The target was a bacterial DUF3303 domain-containing protein.

Target sequence: MNMLYMVTWTLYPETFDEALQYFSQMTVEDDREQLGDAVTLVGRWNDLVSRTGVAILESDDLSAVNAFCLQWQNVCDLTITPVMNDEEVRALGRARPTPPSD

Starting minibinder: GERSPREEFLYRFLKALVEEPGEVPAVAAEATSSESRLVRFLSQHPSPQARRYKRQRLAELEQ

Predicted structure:
Amino acid sequence: MNMLYMVTWTLYPETFDEALQYFSQMTVEDDREQLGDAVTLVGRWNDLVSRTGVAILESDDLSAVNAFCLQWQNVCDLTITPVMNDEEVRALGRARPTPPSD
Amino acid sequence: GERSPREEFLYRFLKALVEEPGEVPAVAAEATSSESRLVRFLSQHPSPQARRYKRQRLAELEQ
Repeated sequence: MNMLYMVTWTLYPETFDEALQYFSQMTVEDDREQLGDAVTLVGRWNDLVSRTGVAILESDDLSAVNAFCLQWQNVCDLTITPVMNDEEVRALGRARPTPPSD
Repeated sequence: GERSPREEFLYRFLKALVEEPGEVPAVAAEATSSESRLVRFLSQHPSPQARRYKRQRLAELEQ
């Protein structure tokens, strides 16, 4: 079963320029190589003014998600949070127990 | 061209990484605390992309 992970980061100010330069040279194929076969990038958004960003990753292998994030650990602080998409949330809501009528 | 002190460290470190790997420990030992983050980031597992970045950045700094 594939899980969704929200990865958020804050780039360190002292390495920001080099990290941006490094990322700016990367291609989509380079992203795939860095993510590996077990992780799919659903979407990634960057807020360069605040030096923050967020990505949604899909995987059934939390270790692979961590391995991807650790490639960046020396230029930013990252947090990995399991999340649900809208359909998963709606399905959970429909399946919640009804209180006993007695 | 003219390099800032930080660019000068980065040049020497990238030159070691790309051309003279035996010099990497000596150059890394000279890093300031902020430069140490770059040392660790750039010293991670080699990939074709990471090697391409290091070579391109080195070429830029040689000007």

Every structure and binding outcome here was predicted by computation, and none was measured.

## Round 1

L10H+R40Q made a poorer predicted binder than the starting design, which remained the incumbent. Binder L10, in helix 1, had rested against target E18, which histidine only grazed. In helix 3, glutamine kept R40's contact with target N74 but lost the hydrogen bond, perhaps because of its shorter reach. Binder S34, L38 and Q44 also lost packing contacts.

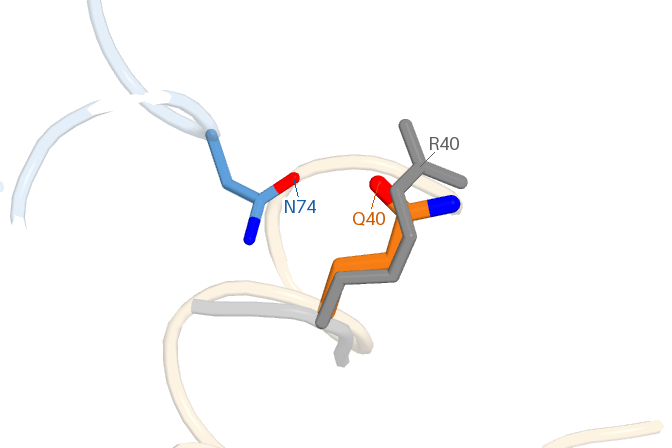
R40Q beside target N74, with the old side chain in gray, the new one in orange and the target in blue. The close-ups each come from a single predicted structure, whose polar contacts are dashed; the discussion ignores those that don't recur across predictions.

## Round 2

With R52N+Y53T in helix 4, predicted affinity fell sharply. Binder R52 had formed a salt bridge with target D30, while Y53 had hydrogen-bonded to target E18 and lain against Q21, Y22 and Q25. The variant could not be placed reliably, so the likely cause, losing a charge and a broad packing surface together, remained an inference.

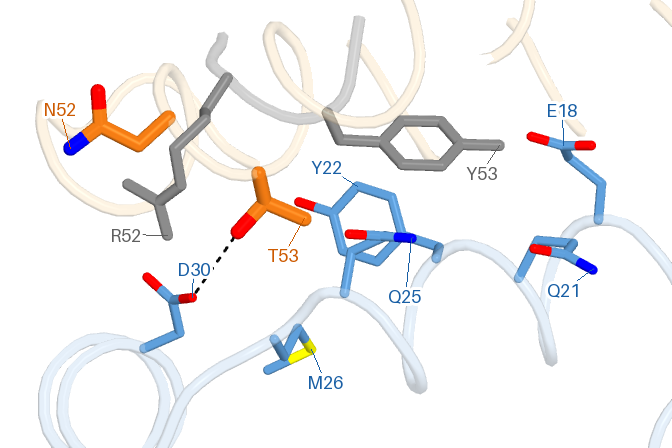
R52N+Y53T with target E18, Q21, Y22, Q25, M26 and D30.

## Round 3

Predicted binding was much weaker for L38F+R40E+Y53V. In the incumbent, helix 3 met target T15 and E18 through L38, and target N74 through R40. The mutations enlarged the first side chain, reversed the charge of the second and removed binder Y53's ring and hydroxyl. No dependable complex emerged to show which mattered most.

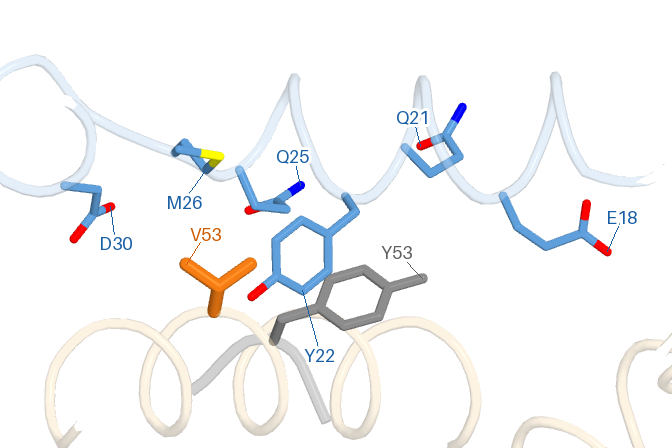
Y53V with target E18, Q21, Y22, Q25, M26 and D30.

## Round 4

Q44T+A50W greatly reduced predicted binding. Binder Q44, in helix 3, had hydrogen-bonded to the target backbone at L70 and Q71, a long reach for threonine. Binder A50, in helix 4, had just brushed target Y22, and tryptophan may have been too bulky there. The variant's placement was too uncertain to check either idea.

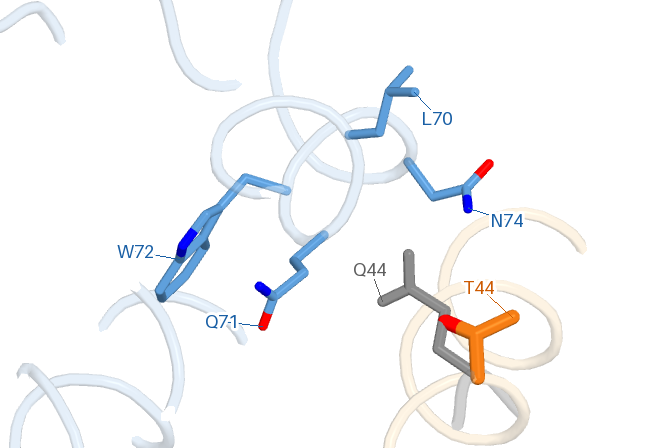
Q44T near target L70, Q71, W72 and N74.

## Round 5

R37K+F41D+Y53M was a far poorer predicted binder. In helix 3, R37 had lain along target Y12, E14 and T15, forming a salt bridge with E14, and F41 had nestled against target Y22, W72 and V75. Aspartate would be expected to suit that hydrophobic patch badly, but with three mutations and no reliable model of the complex, it could not be singled out.

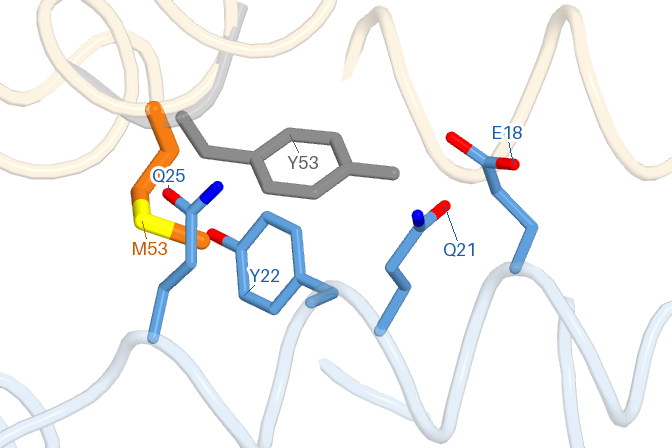
Y53M, overlaid on the incumbent's pose, with target E18, Q21, Y22 and Q25.

## Round 6

Predicted affinity dropped steeply with L38K+R57T. Binder R57, in helix 4, had made a salt bridge to target E18 and a hydrogen bond to Q21, and threonine lacked its charge and length. Lysine put a charge where binder L38 had offered a nonpolar surface. Either could have hurt, but the variant's binding mode was unresolved.

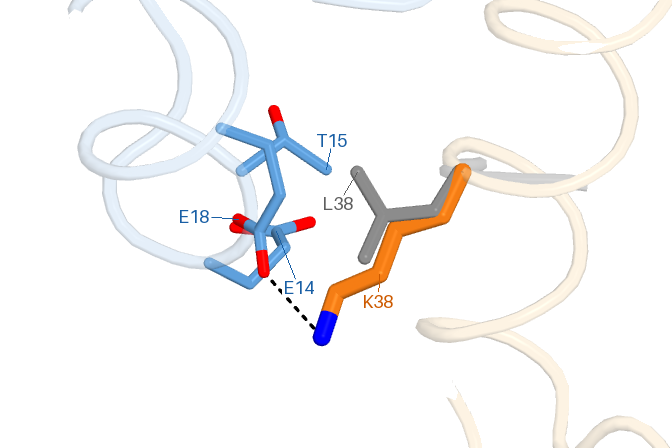
L38K beside target E14, T15 and E18.

## Round 7

L38A+F41Y left predicted binding far weaker. Alanine removed most of the side chain that had met target T15 and E18, while tyrosine added a hydroxyl that may have fitted poorly among target Y22, W72 and V75. The prediction gave no trustworthy arrangement of the two chains, and the starting design stayed the incumbent.

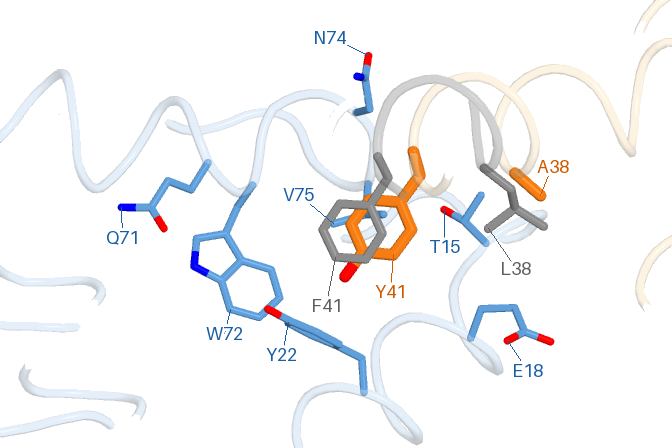
L38A+F41Y with target residues including T15, E18, Y22, W72 and V75.

## Round 8

L42Y+P46N+Y53I improved predicted binding and became the incumbent. Binder L42, in helix 3, had made no consistent contact, whereas tyrosine hydrogen-bonded to target E18 and lay against E18 and Y22. Isoleucine at 53 gave up the bond to target E18 and settled against Y22, Q25 and M26. Binder loop position 46 stayed out of the interface.

Binder Y42 plausibly took over Y53's polar role, which could explain why replacing Y53 was tolerated this time. Elsewhere, binder R52 gained a hydrogen bond to the backbone of target Q25, while Q44 and Q49 lost theirs to target Q71 and Y22, respectively.

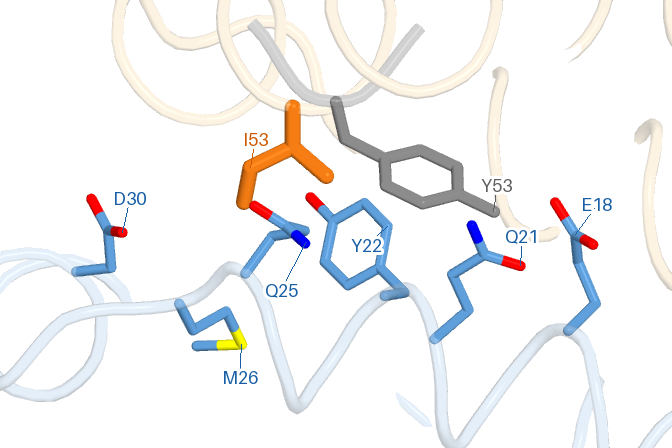
Y53I with target E18, Q21, Y22, Q25, M26 and D30.

## Round 9

Against the new incumbent, R40E+Y42W had weaker predicted binding. Tryptophan still touched target Y22 but lost tyrosine's packing and hydrogen bond with E18. Glutamate stayed against target N74 without arginine's hydrogen bond. Each mutation thus cost a polar interaction, and either could have explained the decline.

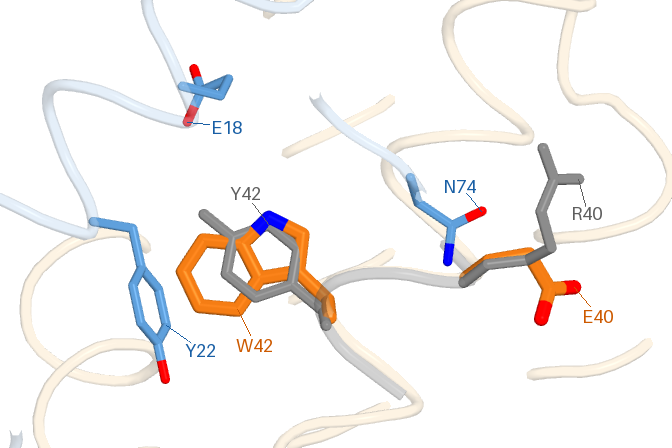
R40E+Y42W with target E18, Y22 and N74.

## Round 10

Predicted affinity rose with H45M+Q56K, and both mutations were carried forward. In helix 3, H45 had touched target Q71 and hydrogen-bonded to its backbone. Methionine traded that bond for packing against target Y22, Q71 and W72, a largely aromatic surface that plausibly suited a flexible, nonpolar side chain. In helix 4, lysine turned Q56's glancing contact with target Q25 into packing and a hydrogen bond, although binder R52 lost its bond to that residue's backbone. Neither mutation was tried alone.

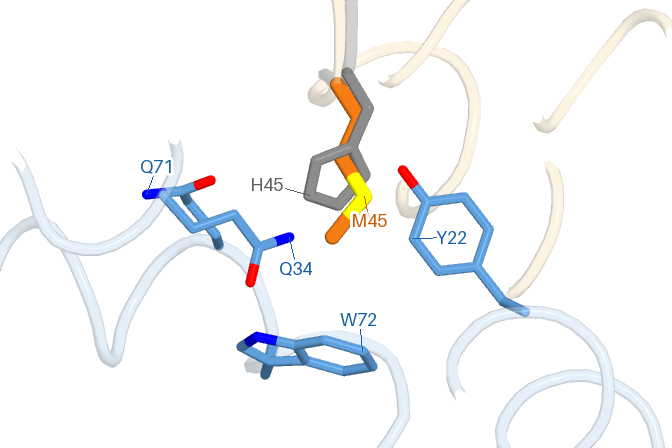
H45M among target Y22, Q34, Q71 and W72.

## Round 11

L38A+R52Q produced a much poorer predicted binder. Alanine kept contact with target E18 but no longer reached T15, and glutamine lost the salt bridge to target D30. Binder Y42's hydrogen bond and R57's salt bridge to target E18 also disappeared. A new salt bridge from binder R6 to that glutamate apparently did not compensate.

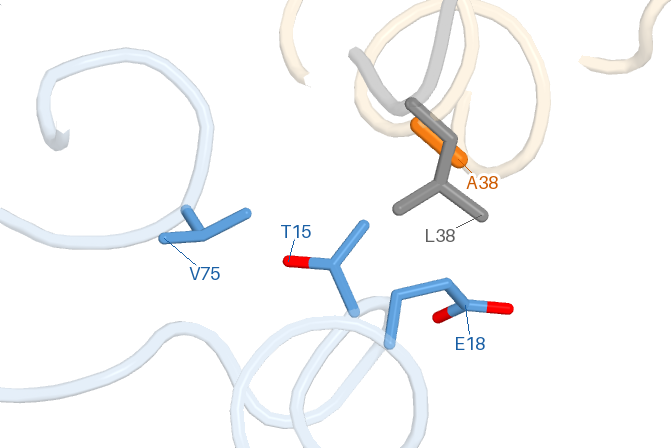
L38A beside target T15, E18 and V75.

## Round 12

For L10M+L38F+Y42L, predicted binding was greatly reduced. Binder positions 10 and 42 both let go of target E18, although L42 still met target Y22. Phenylalanine at 38 kept leucine's contacts and added target V75, yet binder R37, Q44 and M45 lost contacts with target T15, L70 and Q71, respectively. Helix 3 may have shifted, compounding the loss of tyrosine's hydrogen bond.

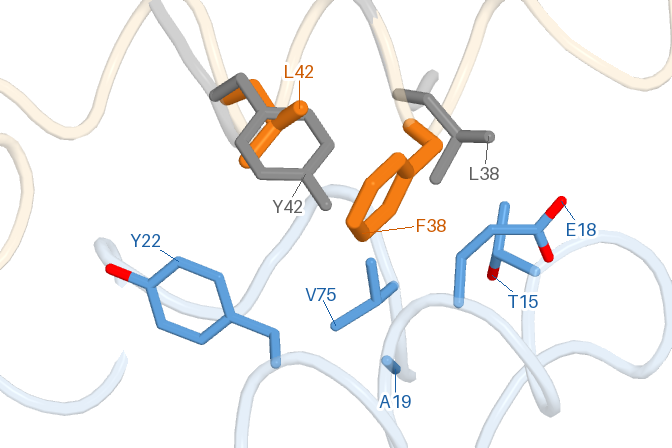
L38F+Y42L with target T15, E18, A19, Y22 and V75.

## Round 13

L14F+P25E lowered predicted affinity. Neither binder position, in helices 1 and 2 respectively, made lasting contact with the target before or after. Binder M45 and R57 lost packing against target W72 and E18, while binder Q44 regained its bond to the backbone of target Q71. The contacts offered no direct explanation for these shifts.

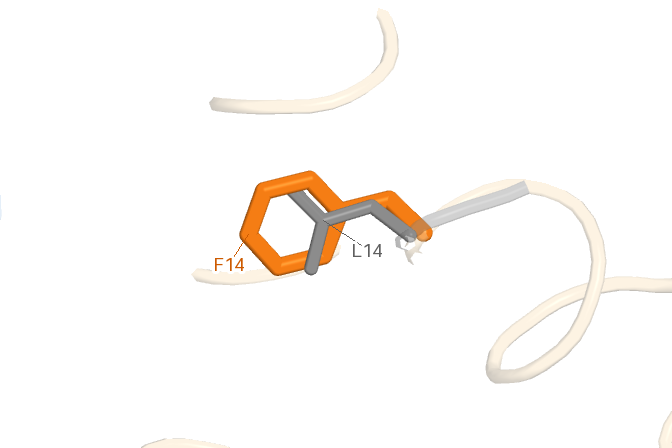
Binder mutation L14F, with no target residue near enough to be drawn.

## Round 14

Predicted binding was far weaker after L38S+E60M. Small, polar serine only skimmed target T15 and E18, and methionine in helix 4 lost E60's hydrogen bond to target Q21. Binder K56 also lost its bond to target Q25. The result fitted a need for leucine's nonpolar bulk at 38, without isolating it.

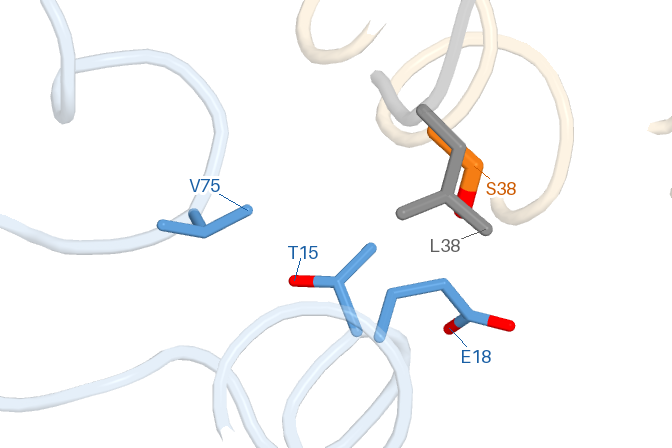
L38S beside target T15, E18 and V75.

## Round 15

L14F+K54A was a better predicted binder and replaced the incumbent. This time binder F14 reached target E18 and packed against it, while position 54, in helix 4, stayed off the interface. Binder R37 gained a hydrogen bond to the backbone of target N74, Q44 gained one to target Q73, and M45 reached target Q34. Losses included binder K56's bond to target Q25.

Because L14F had also appeared in round 13, its partner mattered. P25E may have been harmful, or helix-favoring alanine at 54 may have helped.

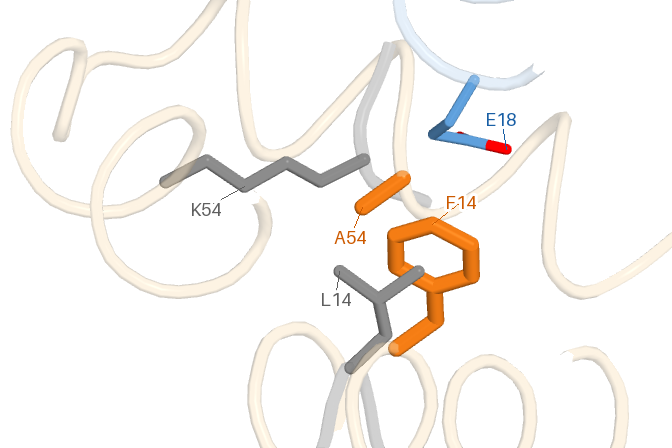
L14F+K54A with target E18.

## Round 16

With L38P+R57Q, predicted affinity fell a long way. Proline probably distorted helix 3 where it met target T15 and E18, and neutral glutamine could not preserve R57's salt bridge to target E18. The modelled complex was too uncertain to confirm either effect, and the incumbent stood.

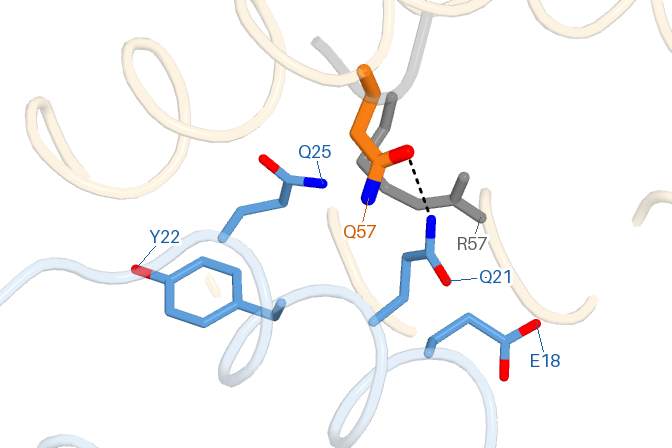
R57Q near target E18, Q21, Y22 and Q25.

## The final design

The best design came from round 15 and carried L14F+L42Y+H45M+P46N+Y53I+K54A+Q56K. It was a far better predicted binder than the start, with a confidently modelled interface.

Final sequence: GERSPREEFLYRFFKALVEEPGEVPAVAAEATSSESRLVRFYSQMNSPQARRIARKRLAELEQ

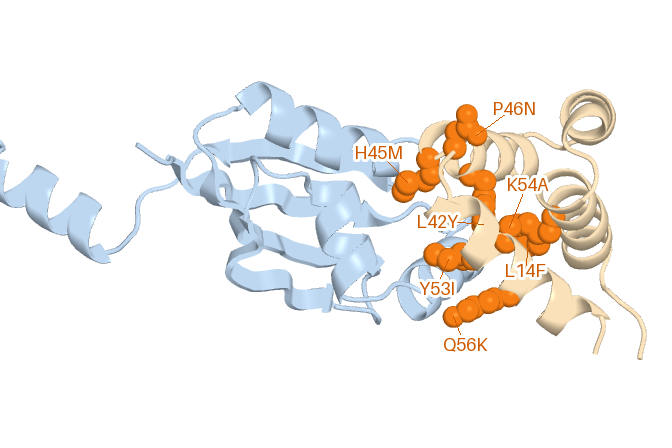
The whole final complex, with the target in pale blue, the binder in pale orange and side chains that differ from the start as orange spheres.

## What the predictions favored

Binder helices 3 and 4 carried most of the interface. The predictions favored hydrophobic side chains around target Y22, supplied by binder F41, Y42, M45 and I53, which together also covered target M26, W72 and V75. Beside them, leucine at 38 suited target T15 and E18. Every variant that replaced it was a far poorer predicted binder, although each carried other mutations.

Target E18 was the polar focus, taking a hydrogen bond from binder Y42, a salt bridge from R57 and packing from F14. Around the edge, the favored designs kept arginine at 52 for target D30, and long hydrogen-bond donors at 37, 40 and 44 for the target's L70 to N74 stretch. Binder K56 and E60 met target Q25.

The predictions argued against shrinking, enlarging or charging position 38, adding polarity at 41, replacing tyrosine at 42, and removing the arginines at 40, 52 or 57. Giving up Y53 was favored only when isoleucine replaced it and Y42 supplied a bond to target E18. Since all mutations came in combinations, these preferences were inferred from patterns across rounds.